User: A histidine sits on a strand of my target, a surface-adhesin protein E-like domain-containing protein from Pseudomonadota, in a site rich in aromatic and aliphatic side chains. What does a nanobody need there?

Target: MRKILLLALLVSLLTPAQAEWIRMDGGAKQGGAHYFDPESMQKDGHFRRIWVLSSYDQKQSGGYQSVKSLYELDCKEGKARSYTMLLYSDPKAETSVIGAQHDPSTDWFSYPTNSPLSHIAKTVCEK

Starting nanobody: QVQLQESGGGLVQPGGSLRLSCAASGSISGSLKIGWYRQDPGKGRELVALIILDIELNYAGSVKGRFTISRDNAKNTVYLEMSSLKPEDTAVYYCNAVPAGSDSKIRDFWGQGTQVTVSS

This is the structural model for those sequences.
């Protein structure tokens, strides 16, 4: 049974066309395009973890043009955080990681209704 | 290295408005996180508003709908627009930025804080 999860991860790495990124709506009025990948969702009790891809038409300060962020949602308390970010120099996160940040002590935050995170929560927290 | 300086605090009456500014000495346009925090005397800091990359995230429940974070990259400045102020909003407000670095380590930068006092 655990071998199936490892194979799914390898297939995801080998066949990136199977990741189905969904555009997030409502949010920042400027900057990049932001997507989440429902196929990357992991459930742990009332927690959900999901990858978000942020993609830019131009390189940002610090040399990145895309970021993969691991968001964790607490579906019971209606809170979220992002404690892992992977920076890439291309707009689609298809090259080598050029930077990474990992802070599991980062603060949890509430998010507004009709925000990008509330849309993710409706998808991953089950109705 | 980034230095942050808050301004715009002061004394206001309940129901009033303020705009806090946070001027940065370096570029914040590629920052990974930018936020406003506040601290009541004798309590820890509370996250008030946050931008992750350019996604406006949120606001402590008690400020929901009344405060708006924004930034002007050309001026290297972050704003907190505060409206319908209540005595409970009295605190020192701090600006925080996490810029993208050249390595994998996170480096937080904090301002010195600006006092907001809401009283009749």
């Amino acid at each position: 049974m655990r071998k199936i999860l490892l194979l799914a991860l390898l297939v995801s790495l080998l066949t990136p066309a199977q990741a189905e990124w969904i555009r997030m709506d409502g949010g920042a009025k400027q900057g990049g395009a932001h997507y989440f990948d429902p196929e990357s969702m992991q459930k742990d009790g009332h927690f959900r973890r999901i990858w978000v891809l942020s993609s830019y038409d131009q390189k940002q300060s610090g040399g990145y043009q895309s970021v993969k962020s691991l968001y964790e949602l607490d579906c019971k308390e209606g809170k979220a955080r992002s404690y892992t970010m992977l920076l890439y120099s291309d707009p689609k996160a298809e090259t080598s990681v050029i930077g990474a940040q990992h802070d599991p002590s980062t603060d949890w935050f509430s998010y507004p209704t009709n925000s990008p995170l509330s849309h993710i929560a409706k998808t991953v927290c089950e109705k | 290295q980034v230095q942050l300086q808050e301004s715009g605090g002061g004394l206001v009456q309940p129901g009033g408005s303020l705009r806090l500014s946070c001027a940065a000495s370096g570029s914040i346009s590629g920052s990974l996180k930018i936020g406003w925090y506040r601290q009541d005397p004798g309590k820890g800091r509370e996250l008030v508003a946050l931008i992750i990359l350019d996604i406006e995230l949120n606001y402590a429940g008690s400020v929901k709908g009344r405060f708006t974070i924004s930034r002007d990259n050309a001026k290297n400045t972050v704003y907190l627009e505060m409206s319908s102020l209540k005595p409970e909003d009295t605190a020192v407000y701090y600006c925080n930025a996490v810029p993208a670095g050249s390595d994998s380590k996170i480096r937080d930068f904090w301002g010195q804080g600006t006092q907001v006092t809401v009283s009749s």

Advisor: The structures and binding effects discussed here are inferred by computation, and none has been measured. Numbering runs sequentially along each chain, with no antibody scheme.

At the start, binder Asp54 in CDR2 hydrogen-bonds to that histidine, target His34, and to target Tyr56. Hydrophobic CDR2 residues around it cover target Val67, Tyr71, Met85 and Phe109. In CDR1, binder Gly30 hydrogen-bonds to target Tyr64, and binder Lys33 to the backbone of target Ser82.

User: The first round makes Val98Leu and Ser104Gly in the binder's CDR3. What happens?

Advisor: The design is predicted to bind more tightly and becomes the current lead. Val98 has no stable partner, whereas the longer leucine reaches target Gln101. Position 104 stays peripheral, brushing target Ala100 as serine and target Ile98 and Gly99 as glycine. Binder Ile106 also gains packing against target Leu87 and Ala100. The added packing may explain the gain, but neither mutation can be credited alone.

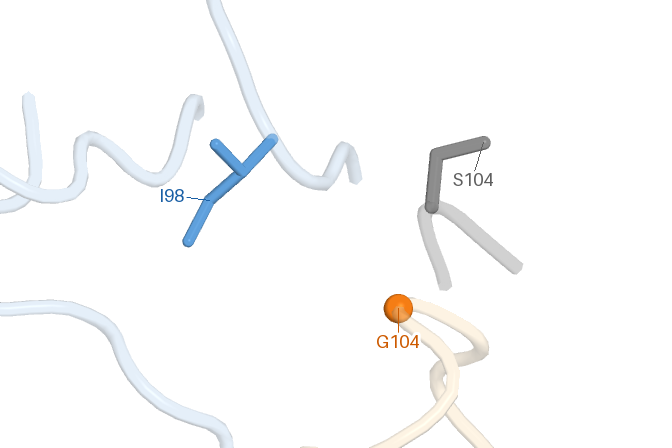
Ser104Gly near target Ile98, with the old binder laid onto the new pose, the old side chain gray, the new one orange and the target blue. Only one of the repeated predictions is pictured each time, with dashes for its possible hydrogen bonds; the text follows the consensus of the predictions, so the two can differ.

User: What about Leu53Phe with Glu56Arg, in CDR2?

Advisor: This pair is far less likely to bind, by the model, and is dropped. In the current lead, Leu53 rests against target Val67 and Met85, while Glu56 grazes target Gln30. The mutant cannot be placed reliably on the target, so there are no new contacts to interpret.

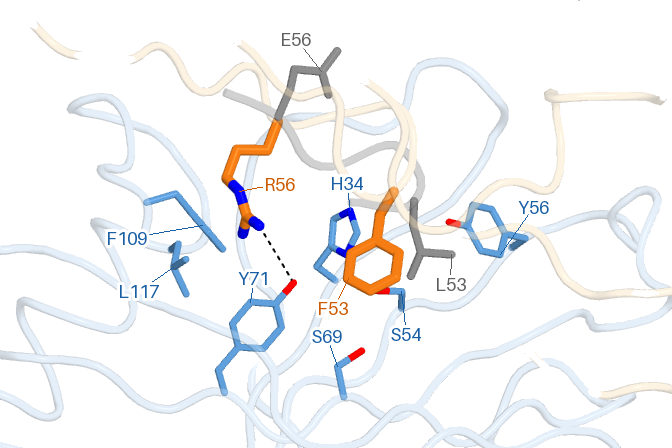
Leu53Phe and Glu56Arg, with target residues including His34, Tyr56, Tyr71 and Phe109.

User: How does Ser29Asn in CDR1 fare?

Advisor: It is predicted to be harmless but no real help, so the current lead stands. Serine only skims target Ser61, and the asparagine variant makes a backbone hydrogen bond to it. A bond at the edge of the site may simply replace one to water.

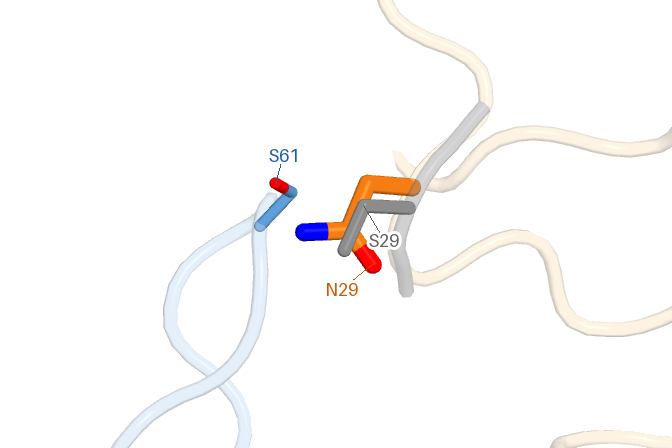
Ser29Asn beside target Ser61.

User: And Pro99Leu in CDR3?

Advisor: It is superior by the score and is carried forward. Neither proline nor leucine holds a lasting contact with the target. Elsewhere, binder Asp54 gains packing against target Ala28, and binder Leu53 loses target Met85. These contacts do not explain the gain, though removing proline's backbone constraint might let the loop settle differently.

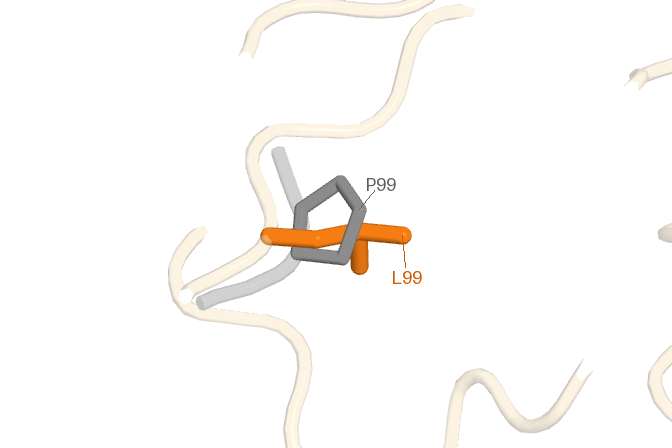
Pro99Leu, with no target residue close enough to be drawn.

User: What does Leu53Phe do by itself?

Advisor: The mutant is predicted to bind more weakly than the current lead, so leucine stays. Leucine lies against target Val67, whereas the ring occupies a largely hydrophobic patch of target Met24, His34, Val52, Tyr71, Pro116 and Leu117, with a backbone hydrogen bond to His34. Meanwhile, binder Lys33 loses target Ser82 and Met85, and framework Leu47 of the binder loses target Asp107. Accommodating the ring seems to cost contacts elsewhere that matter more.

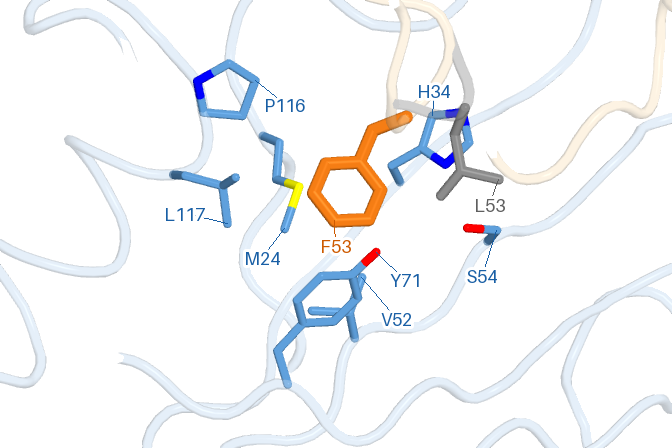
Leu53Phe among target Met24, His34, Val52, Tyr71, Pro116 and Leu117, with the old binder laid onto the new pose.

User: This round combines Ser29Phe and Leu53Trp. What is the result?

Advisor: The combination is inferior by the score and is set aside. Phe29 leans on target Gln60, which serine only brushes. Trp53 leaves target Val67 for much the same patch as phenylalanine, here including target Ile120. The binder shifts, and its Lys33 and Leu47 lose the same partners as before. That resemblance suggests bulk at 53 is the trouble, although the tryptophan is not tested alone.

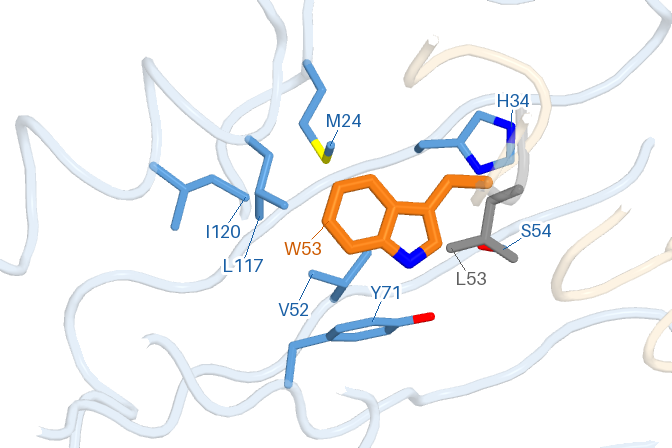
Leu53Trp among target Met24, His34, Tyr71, Leu117 and Ile120, with the old binder laid onto the new pose.

User: What about Asp54Glu with Asn58Leu, both in CDR2?

Advisor: Together they are predicted to be very harmful, and neither is kept. Asp54 hydrogen-bonds to target His34 and Tyr56, and its backbone pairs with that of target Ala28. Glutamate loses these bonds and merely grazes target Gly27 and Lys29. Leu58 keeps asparagine's contact with target Phe109 and adds target Tyr111, while binder Ile52 loses target Tyr71. Glutamate preserves the charge, so its extra length may be a poor fit, but the leucine could share the blame.

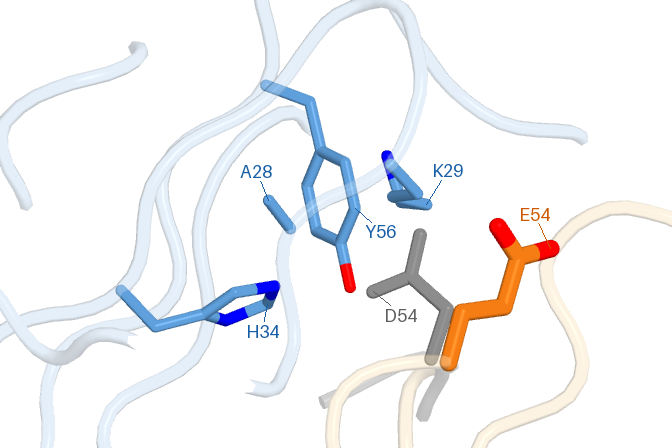
Asp54Glu with target Ala28, Lys29, His34 and Tyr56.

User: How does Ile55Phe, next door, compare?

Advisor: It is about level by the score, and the current lead is unchanged. Isoleucine touches target His34. Phenylalanine keeps that contact and extends to target Met24, Val52, Tyr71, Pro116 and Leu117. This is the patch that Phe53 occupies, now reached without costing binder Lys33 its partners. That may be why the ring is tolerated, but the extra contacts bring no predicted benefit.

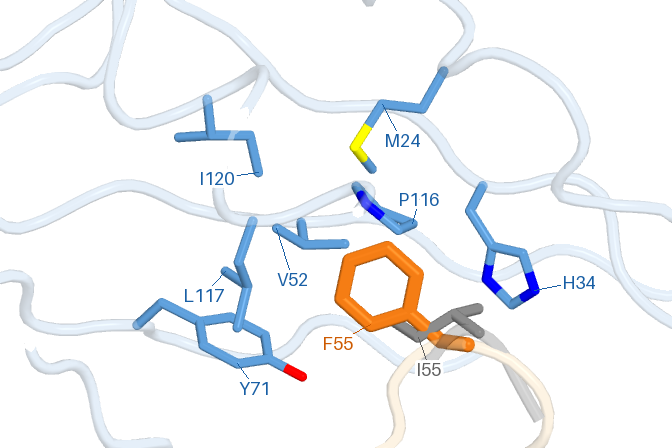
Ile55Phe among target Met24, His34, Val52, Tyr71, Pro116 and Leu117.

User: And Asp54Lys alone?

Advisor: Binding is predicted to be far weaker, so aspartate remains. Lysine gives up the bonds to target His34, Tyr56 and Ala28 and hydrogen-bonds to target Gln60 instead. Binder Leu50 and Ile52 also come away from target Phe109 and Tyr71, respectively. This mutation isolates position 54, and suggests that a long, positive side chain cannot stand in for a short hydrogen-bond acceptor.

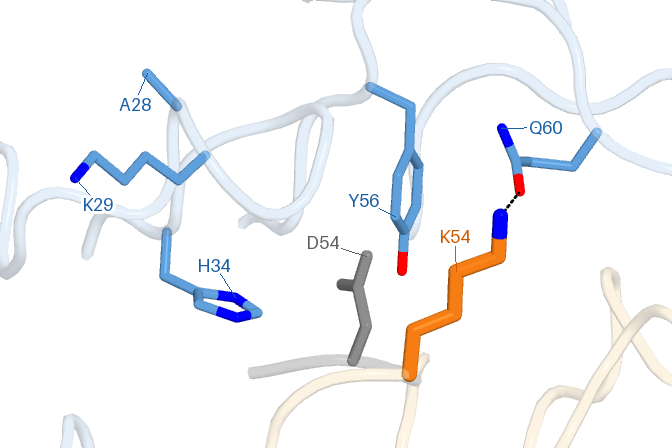
Asp54Lys with target Ala28, Lys29, His34, Tyr56 and Gln60.

User: What happens with Gly30Arg in CDR1 plus Asp54Pro?

Advisor: By the model, this design is much less likely to bind, and it is discarded. Arg30 retains glycine's backbone hydrogen bond to target Tyr64. Pro54 nestles against target Val52, Ser54, Ser69 and Tyr71, with backbone hydrogen bonds to target His34 and Ser54, but the bond to target Tyr56 is gone. Binder Leu32 loses target Leu87, and binder Lys33 loses target Ser82 and Met85. Removing the aspartate is a plausible cause, although the arginine may contribute.

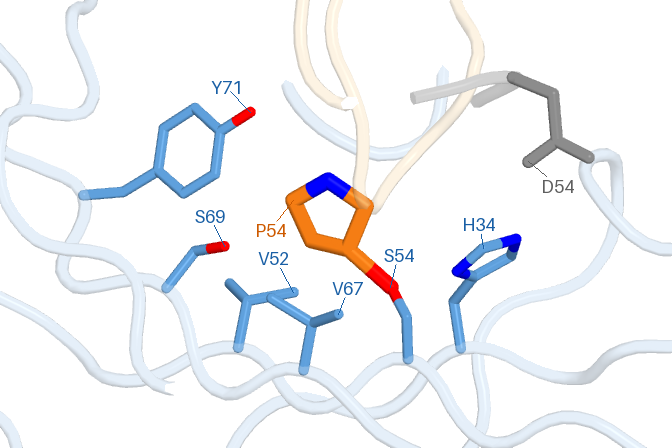
Asp54Pro among target His34, Val52, Ser54, Ser69 and Tyr71, with the old binder laid onto the new pose.

User: What does Ile55Asn do?

Advisor: It is predicted to be harmful and is not adopted. Asparagine trades isoleucine's packing against target His34 for a hydrogen bond to the backbone of target Gly27. Binder Leu53 moves from target Val67 to target His34. Since phenylalanine is tolerated at 55, the position appears to prefer a hydrophobic side chain.

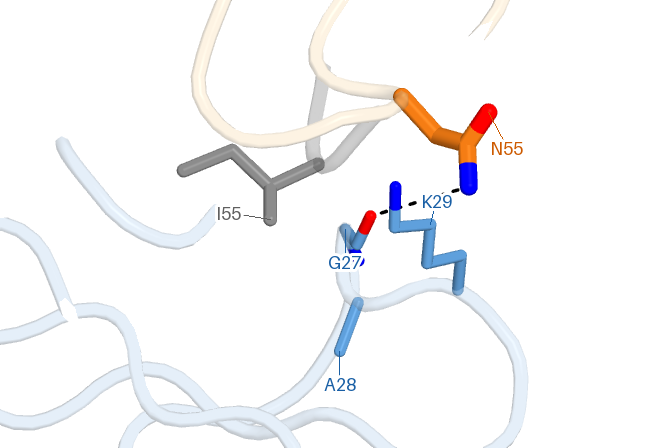
Ile55Asn near target Gly27, Ala28 and Lys29, with the old binder laid onto the new pose.

User: How about Ser29Val with Leu53Ile?

Advisor: This variant is predicted to bind more weakly, so the current lead holds. Val29 makes a backbone hydrogen bond to target Ser61, which serine only skims. Ile53 keeps target Val67 and adds target Tyr56 and Met85, yet binder Asp54 loses its bonds to target His34 and Tyr56. Isoleucine branches closer to the backbone than leucine and may nudge its neighbor out of place, though the paired mutations leave that uncertain.

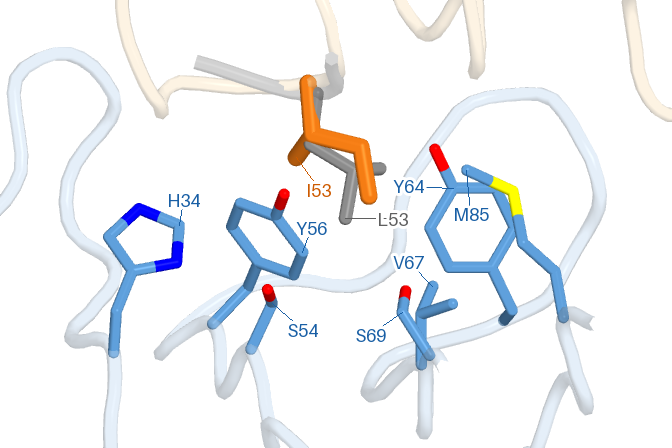
Leu53Ile with target His34, Tyr56, Val67 and Met85.

User: And Leu50Ser with Glu56Ala, in CDR2?

Advisor: The score rates the pair inferior, and both are left behind. Leu50 lies against target Phe109, whereas the small, polar serine finds no regular partner. Ala56 meets target Leu117, where glutamate has no stable contact in the current lead. Binder Lys33 again loses target Ser82 and Met85. The losses apparently outweigh the gain, but the two mutations cannot be separated.

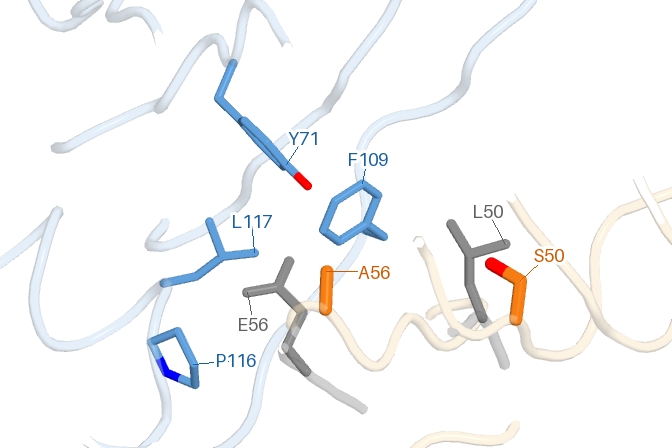
Leu50Ser and Glu56Ala with target Tyr71, Phe109, Pro116 and Leu117.

User: What does Asn58Gly do?

Advisor: It is predicted to be helpful and joins the current lead. Asparagine rests on target Phe109, while glycine only brushes target Phe109 and Ser110. The gains lie elsewhere: binder Leu53 regains target Met85, and binder Ile55 and Glu56 reach target Pro116. Binder Leu50 loses target Phe109, so that contact seems dispensable, and binder Asp54 stops packing against target Ala28. Glycine's backbone freedom may let CDR2 seat more comfortably.

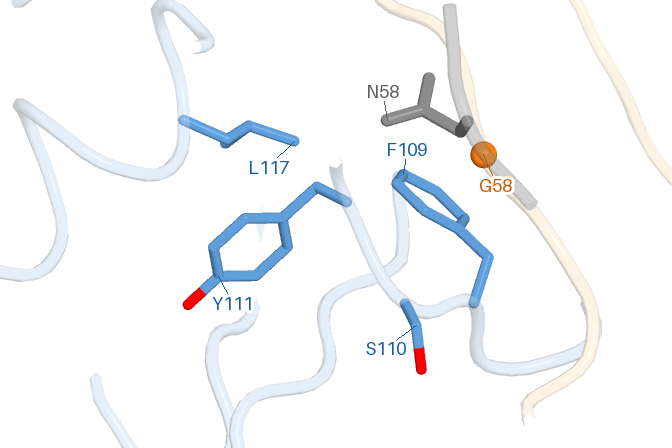
Asn58Gly with target Phe109, Ser110, Tyr111 and Leu117.

User: How does Ile55Phe fare with that glycine present?

Advisor: The model finds it about as likely to bind as the current lead, so isoleucine stays. The ring keeps isoleucine's contacts with target His34 and Pro116 and adds target Met24, Val52, Tyr71 and Leu117. Binder Glu56 exchanges packing against target Pro116 for a hydrogen bond to target Ser115. Again, filling this patch brings no predicted advantage.

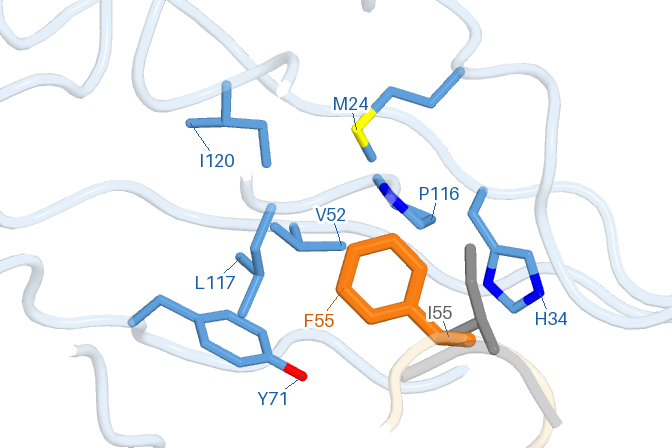
Ile55Phe with target Met24, His34, Val52, Tyr71, Pro116 and Leu117.

User: Which design is best overall?

Advisor: The one carrying Val98Leu, Ser104Gly, Pro99Leu and Asn58Gly. It is predicted to bind far more tightly than the start, and its interface is modelled with confidence.

Final nanobody: QVQLQESGGGLVQPGGSLRLSCAASGSISGSLKIGWYRQDPGKGRELVALIILDIELGYAGSVKGRFTISRDNAKNTVYLEMSSLKPEDTAVYYCNALLAGSDGKIRDFWGQGTQVTVSS

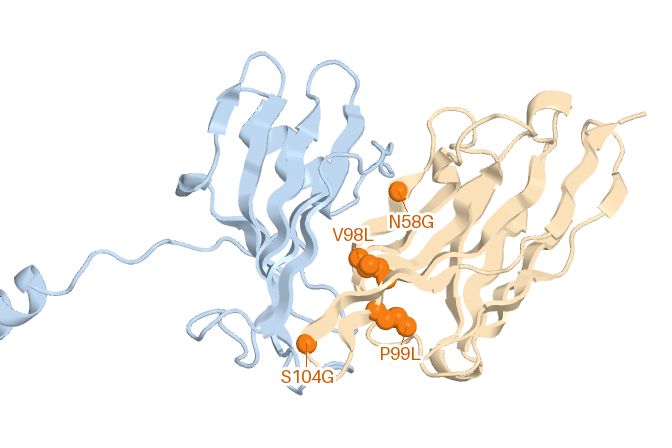
The whole final complex, with the target pale blue, the binder pale orange and the side chains that differ from the start as orange spheres.

User: So what does this target want from a binder?

Advisor: The predictions favor a short, acidic side chain set between hydrophobic ones in CDR2. Binder Asp54 hydrogen-bonds to target His34 and Tyr56, and every design replacing it fares far worse. Beside it, they favor leucine at 53 against target Val67 and Met85, and isoleucine or phenylalanine at 55 against target His34 and Pro116.

Around this center, binder Ile52 covers target Tyr71 and Phe109, and binder Leu32 covers target Tyr64, Met85 and Leu87. Binder Lys33 bonds to the backbone of target Ser82, a link missing from several inferior designs, although none of these three positions is itself mutated. In CDR3, aliphatic Leu98 and Ile106 meet target Gln101. The predictions also favor binder Gly58 and Leu99, probably through loop shape, since neither makes much contact.

They argue against aromatic bulk at binder position 53, and less certainly isoleucine there, against asparagine at 55, and against new contacts won at the expense of those made by binder Asp54 and Lys33.